# Side-chain swaps in a minibinder against a Gracilibacillus acetyltransferase

The target is UDP-4-amino-4,6-dideoxy-N-acetyl-beta-L-altrosamine N-acetyltransferase from Gracilibacillus.

Target sequence: MTDSFLRKMKETDLEQVLAWRNSEPIKRYMYTDKDITWQEHVNWYEKVSTDSDHDVFIYIQHGKPIGLVQFFDKQKQHQRCFWGFYIGELHVPKGSGTNMATLAINHIFDQRVRKICAEVIETNRTSLHFHQKLGFKVEGTLRQHIMKEDQYYNVWALGLLKEDWKGGSR

Its site combines a helical face, where glutamates lie among nonpolar side chains, with a neighboring region of loops and strands rich in aromatic residues. The 72-residue binder meets it with its second and third helices and its C-terminal loop.

Starting binder: SAPPTDAERAETAAALEELGLRLSLEQFERLLEAFRARGALTASNDFQVYRRVRRARGLKPPDADERDYRRQ

Predicted structure:
Amino acid sequence: MTDSFLRKMKETDLEQVLAWRNSEPIKRYMYTDKDITWQEHVNWYEKVSTDSDHDVFIYIQHGKPIGLVQFFDKQKQHQRCFWGFYIGELHVPKGSGTNMATLAINHIFDQRVRKICAEVIETNRTSLHFHQKLGFKVEGTLRQHIMKEDQYYNVWALGLLKEDWKGGSR
Amino acid sequence: SAPPTDAERAETAAALEELGLRLSLEQFERLLEAFRARGALTASNDFQVYRRVRRARGLKPPDADERDYRRQ
Repeated sequence: MTDSFLRKMKETDLEQVLAWRNSEPIKRYMYTDKDITWQEHVNWYEKVSTDSDHDVFIYIQHGKPIGLVQFFDKQKQHQRCFWGFYIGELHVPKGSGTNMATLAINHIFDQRVRKICAEVIETNRTSLHFHQKLGFKVEGTLRQHIMKEDQYYNVWALGLLKEDWKGGSR
Repeated sequence: SAPPTDAERAETAAALEELGLRLSLEQFERLLEAFRARGALTASNDFQVYRRVRRARGLKPPDADERDYRRQ
């Protein structure tokens, strides 16, 4: 039995995911930094849970939900999608993020996807370095792409090809 | 001091569903929130009842901004 894995988000995860989303460390780097109401949250879940082109996974470690991974904007013709993720719990073992990301990437590359795209706001250099360690490459800069706190920020466009992915051997 | 049983929560959910067919959505949302806050509904009950009522009334899905959940 593995002690860590991904499973699809369930209704019983709703409160935990909302708590994570509205926590300061997570909210700070969302596209919108407002608090999400319960009603907005349930509306989002109904929308994504019935969308076959949107995956929401919960990362379970030692029987505890600790993070979330999404795949979206799937383009079957191009075998390409976007992803986004976070570790929601504050106190996790070192390497938890890498393990979660490795499981997620291995999963999606087994699903007729050959490229994962990501966007990272310029102020989140930790995320940029994390993606680069996973093998993502910077493909461009989306200039003044997002406005937060009355300022515009650049966004890095990143991509990872299946052919360049080394899996969880590292 | 005993919390509601699952059966009691199910009865509450069924009653709220029936009321939700007659209330304004705003009144219904506030009622669901009040019952959930007191532990009379689980999150799953709240979600399921709200979804069933909205669908039974033929209401359009509320707007959901997926960017609210996309991390940079």

All structures and binding effects here are computed, so they are plausible but unmeasured. Each design is made from the best so far, the incumbent, and its swaps carry forward only if it does better.

## 1. R54A

R54A is predicted to be strongly deleterious. Binder Arg54, on helix 3, forms a salt bridge with target Glu46. Alanine has neither the charge nor the reach for this, which may be why the binder can no longer be placed reliably.

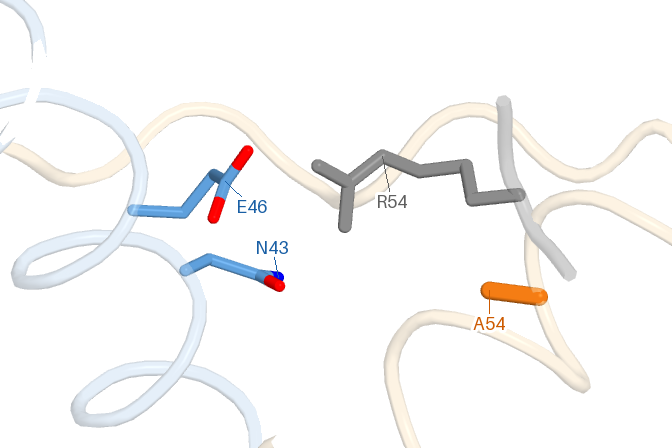
R54A beside target Asn43 and Glu46, with the old side chain gray, the new one orange and target residues blue. Here and below, any dashes link polar atoms that lie close in one sampled model; some don't hold up in repeat predictions, and the text doesn't count them.

## 2. F47A and R70V

Together, F47A and R70V are expected to reduce affinity sharply. On helix 3, binder Phe47 lies against target Glu11, Leu14, Val42, Tyr45 and Glu46. In the loop, binder Arg70 pairs backbones with target Tyr31 and rests on Tyr31 and Phe72. Both swaps shrink well-packed side chains, so either could explain the lack of a dependable complex.

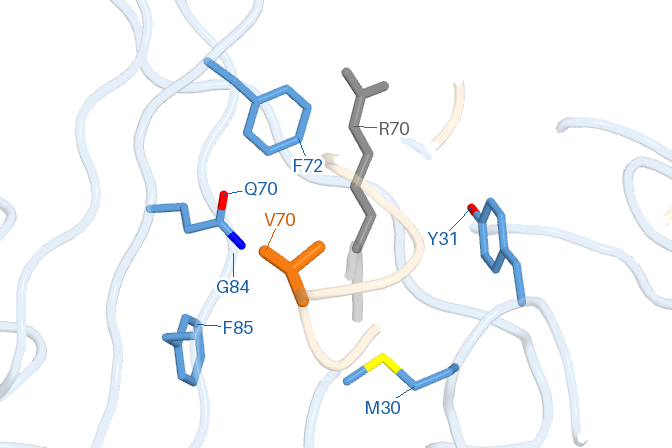
R70V near target Met30, Tyr31, Gln70 and Phe72.

## 3. R70I

With R70I alone, predicted binding is reduced. The binder's placement is uncertain, leaving the new contacts unknown. Hydrophobicity seems insufficient beside target Tyr31 and Phe72, where arginine's length or charge may matter.

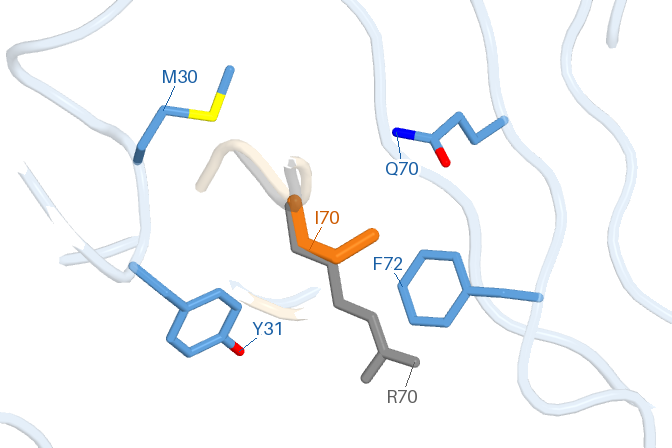
R70I with target Met30, Tyr31, Gln70 and Phe72.

## 4. D46Y

D46Y is expected to enhance affinity, and this design becomes the incumbent. Binder Asp46, on helix 3, touches and hydrogen-bonds to target Trp38. Tyrosine still packs there, reaches target Val42 and moves the hydrogen bond to target Gln39. Its ring probably covers this nonpolar patch better than a small carboxylate. Binder Glu33 and Ala43 also gain contacts with target Trp38 and Leu14, respectively.

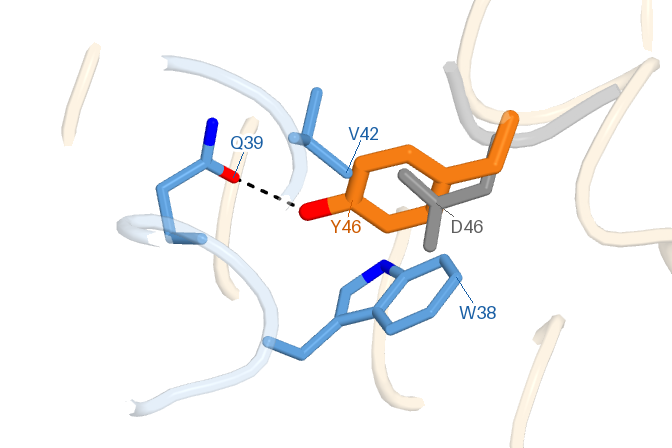
D46Y beside target Trp38, Gln39 and Val42.

## 5. R71L

The loop swap R71L is predicted to be beneficial and joins D46Y in the incumbent. Binder Arg71 lies among target Tyr29, Met30 and Tyr86 and hydrogen-bonds to the backbone of target Pro25. Leucine gives up that bond, keeps the packing and adds target Phe85. These largely aromatic surroundings appear to prefer a nonpolar occupant. Elsewhere, binder Ala43 loses touch with target Leu14.

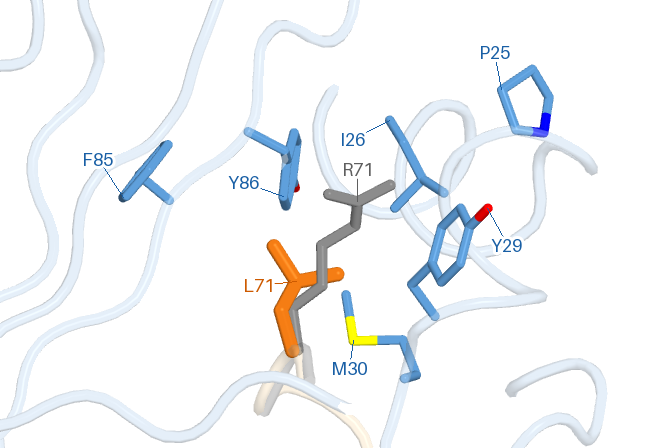
R71L among target Pro25, Tyr29, Met30, Phe85 and Tyr86.

## 6. E66D and L71M

Predicted binding is essentially unchanged by E66D and L71M, so neither is kept. In the binder loop, Asp66 preserves glutamate's salt bridge to target Lys47. Binder Met71 retains target Tyr29, Met30 and Tyr86 but misses Phe85. Each swap conserves the side chain's character, which likely explains the tolerance.

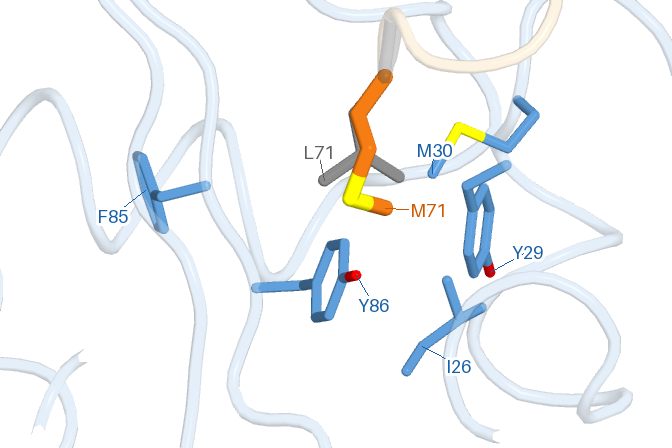
L71M among target Tyr29, Met30, Phe85 and Tyr86.

## 7. F47R and R55T

Combining F47R and R55T on helix 3 greatly reduces predicted binding, and no trustworthy arrangement emerges. Binder position 47 trades a ring lying against target Leu14 and Tyr45 for a flexible, charged chain. Threonine also cannot reproduce the salt bridge from binder Arg55 to target Glu46. This design does not separate the two effects.

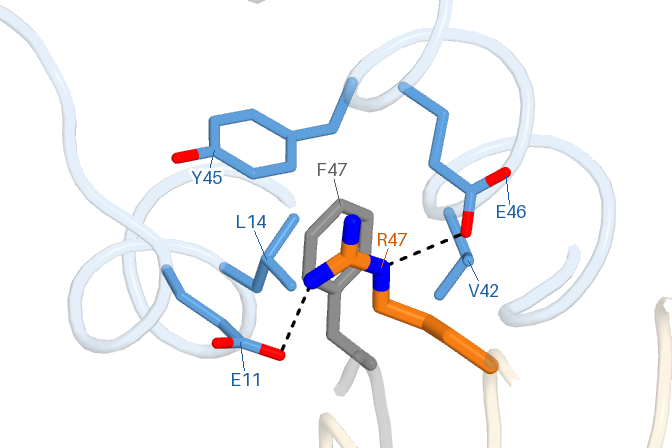
F47R near target Glu11, Leu14, Tyr45 and Glu46.

## 8. A43E and Q72E

The pair A43E and Q72E is predicted to be highly deleterious, with no reliable bound structure. Binder Ala43, on helix 3, sits against target Glu15 and Trp38, where glutamate risks crowding and repulsion. The binder's terminal Gln72 packs against target Met30, Tyr31, Ile121 and Ile146, plausibly a poor setting for added charge.

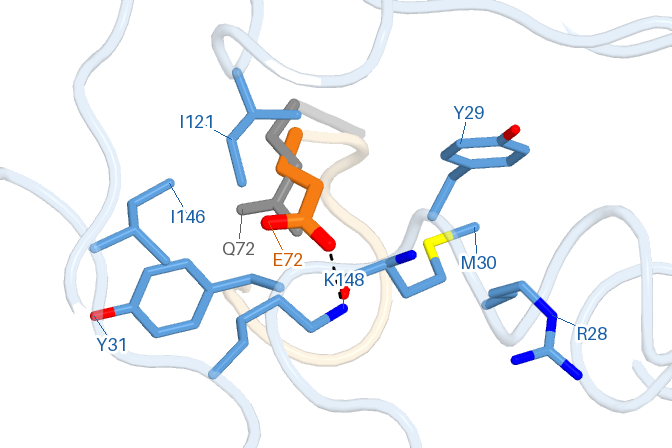
Q72E near target Met30, Tyr31, Ile121 and Ile146.

## 9. Q48R

Q48R is predicted to be neutral, and the incumbent stands. On helix 3, binder Gln48 contacts and hydrogen-bonds to target Glu11, whereas arginine makes a salt bridge to it. Exchanging one polar interaction for another may gain little when water competes for both.

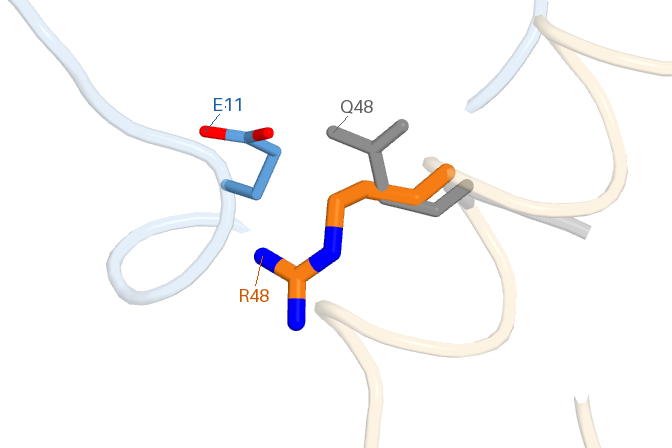
Q48R beside target Glu11.

## 10. D65S and R70E

D65S with R70E is expected to reduce affinity substantially. Binder loop position 65 only grazes the target before and after. Binder Glu70 keeps the backbone pairing and aromatic packing, but loses the salt bridge that the incumbent's Arg70 makes to target Asp73. Charge reversal is the likelier cause, though it is not tested alone.

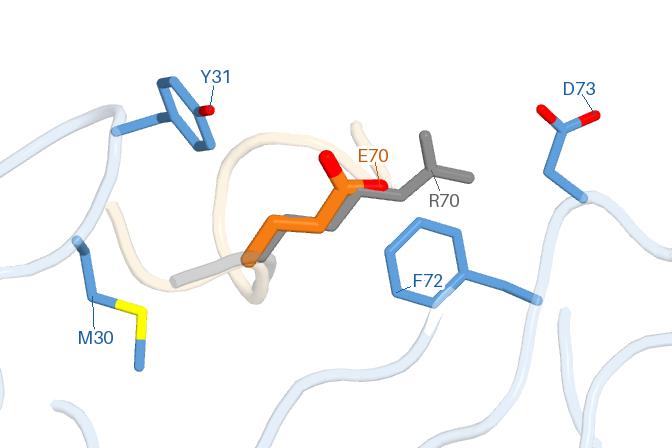
R70E with target Tyr31, Phe72 and Asp73.

## 11. A43S and Y69F

Predicted binding is much reduced with A43S and Y69F. Binder Ser43 keeps its packing and adds a hydrogen bond to target Glu15. In the loop, binder Phe69 stays against target His41 and Trp44, but loses the hydrogen bond to His41 and exchanges target Arg21 for Ile36. The missing tyrosine hydroxyl may be responsible, although serine could contribute.

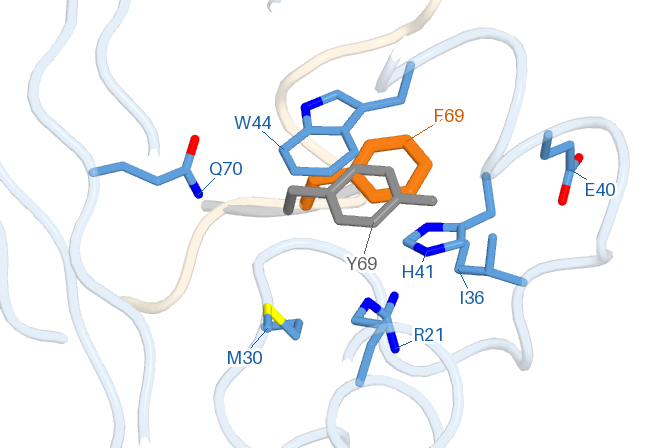
Y69F among target Arg21, Ile36, His41 and Trp44.

## 12. E66Q and Q72Y

E66Q and Q72Y are predicted to be neutral together and are not retained. Binder Gln66 replaces the salt bridge to target Lys47 with a hydrogen bond to target Trp44. Binder Tyr72 keeps glutamine's packing partners but loses its bond to the target Met30 backbone. Binder Arg55 and Ala64 also release target Glu46 and Lys47, respectively. These losses may be minor, or offset by the new side chains.

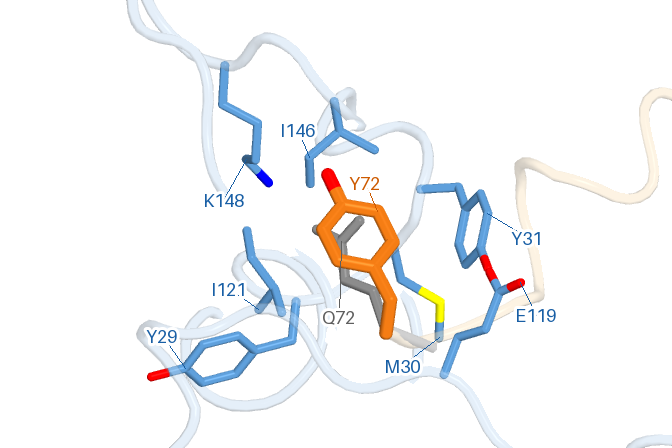
Q72Y near target Met30, Tyr31, Ile121 and Ile146.

## 13. R36M and F47H

R36M plus F47H is predicted to be severely deleterious, leaving the binding geometry unresolved. On helix 2, binder Arg36 rests on target Trp38 and forms a salt bridge with target Glu15, which methionine cannot make. Binder His47 is smaller and more polar than phenylalanine, and may suit target Leu14 and Tyr45 less well.

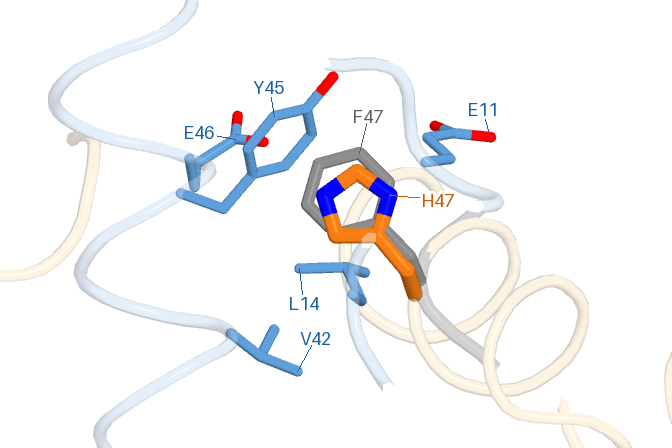
F47H near target Glu11, Leu14, Tyr45 and Glu46.

## 14. S44H and R67Y

Affinity is expected to fall steeply with S44H and R67Y. On helix 3, binder His44 loses serine's hydrogen bond to target Glu11, and binder Gln48 stops packing there too. In the loop, binder Tyr67 keeps contact with target Tyr31 and adds backbone hydrogen bonding with target Thr32. Disruption around target Glu11 may outweigh that gain.

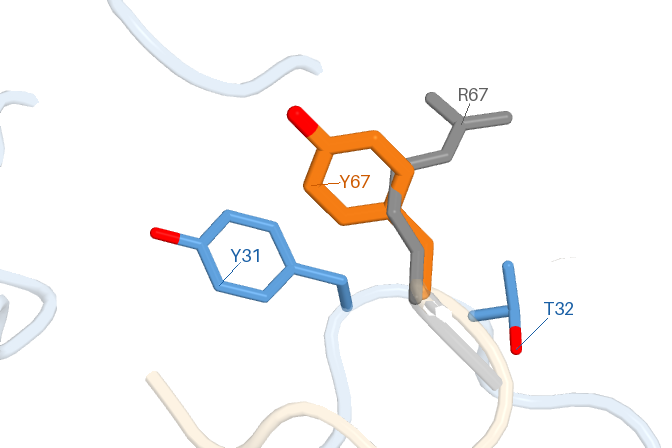
R67Y beside target Tyr31 and Thr32.

## 15. Y69V

On its own, Y69V greatly reduces predicted binding. Binder Tyr69 reaches target Arg21, His41 and Trp44, whereas valine touches only target Gln70. Despite some new contacts nearby, binder Asp68 loses its bonds to target Thr32 and Lys34, and binder Arg70 its backbone pairing with target Tyr31. The tyrosine thus appears to hold the surrounding loop in position.

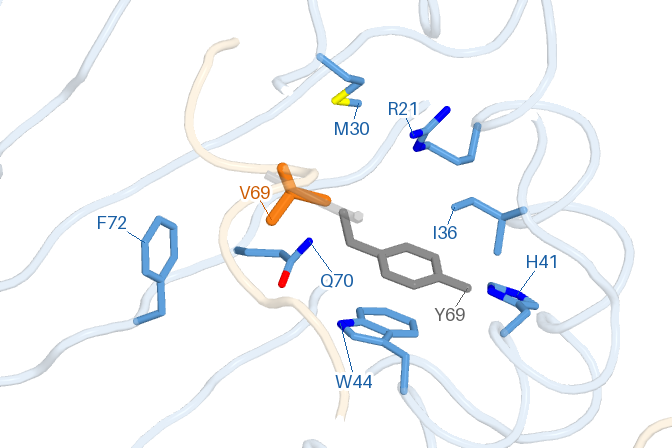
Y69V among target Arg21, His41, Trp44 and Gln70.

## 16. A37K and Q72I

Predicted binding is improved by A37K and Q72I, and both enter the incumbent. Binder position 37, on helix 2, has no persistent target contact in either form. Binder Ile72 gives up target Met30 but keeps the backbone pairing with target Tyr29 and the packing against target Tyr31, Ile121 and Ile146. A better hydrophobic match is plausible, but neither swap is isolated. Binder Arg70 also gains a salt bridge to target Glu119, while binder Arg55 loses its bridge to target Glu46.

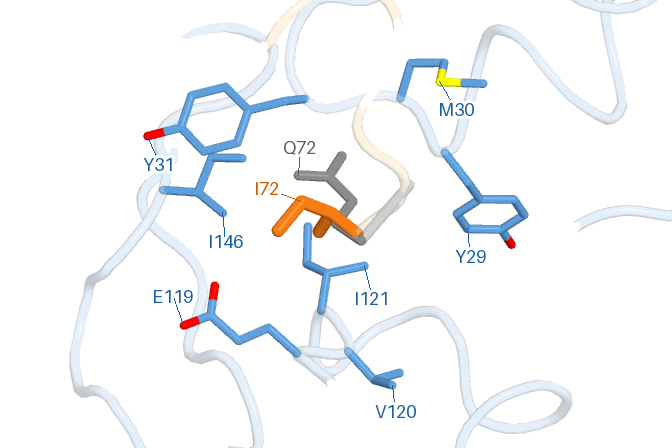
Q72I near target Tyr29, Tyr31, Ile121 and Ile146.

## 17. P61Y

P61Y is predicted to be deleterious. Binder Pro61, in the loop, only brushes target Glu46, while tyrosine packs against it. The contacts do not explain the decline; proline's rigidity may help shape the loop.

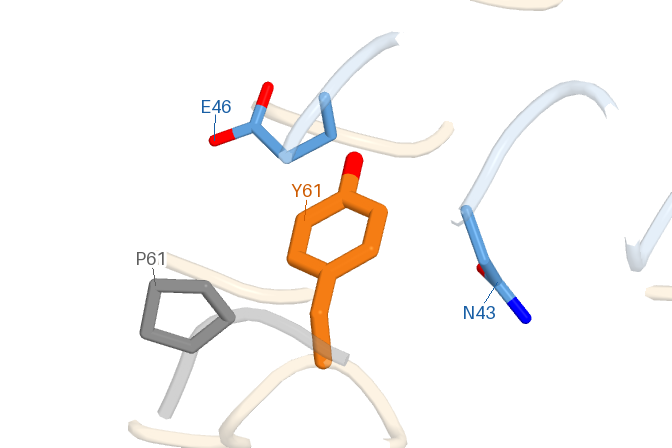
P61Y beside target Asn43 and Glu46.

## What the target wants from a binder

The best design overall is design 16, carrying A37K, D46Y, R71L and Q72I. Its interface is modelled with confidence, and predicted binding is greatly improved over the start.

Final binder: SAPPTDAERAETAAALEELGLRLSLEQFERLLEAFRKRGALTASNYFQVYRRVRRARGLKPPDADERDYRLI

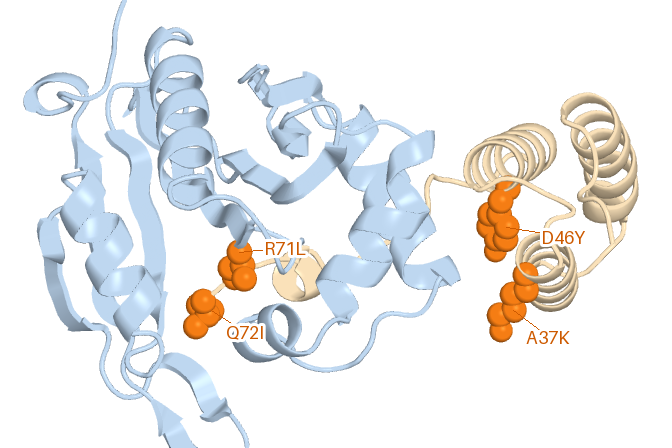
The final complex, with the target pale blue, the binder pale orange and side chains that differ from the start as orange spheres.

On the binder's helices, the predictions favor tyrosine at 46, covering target Trp38 and Val42, and arginine at 54, although its initial bridge to target Glu46 is absent from the final model. Paired swaps suggest, less directly, keeping binder Phe47 against target Leu14 and Tyr45, binder Arg36 opposite target Glu15, and small side chains at binder positions 43 and 44.

In the binder's loop, they favor proline at 61, an anchoring tyrosine at 69 and a long, positive side chain at 70. Leucine or methionine suits 71, and isoleucine probably suits 72, with the backbone paired to target Tyr29 and Tyr31. Binder positions 48 and 66 tolerate the polar alternatives tried.

The predictions argue against shrinking the aromatic anchors, placing acids beside the target's carboxylates, or putting charged side chains into the nonpolar patches that receive the end of the loop.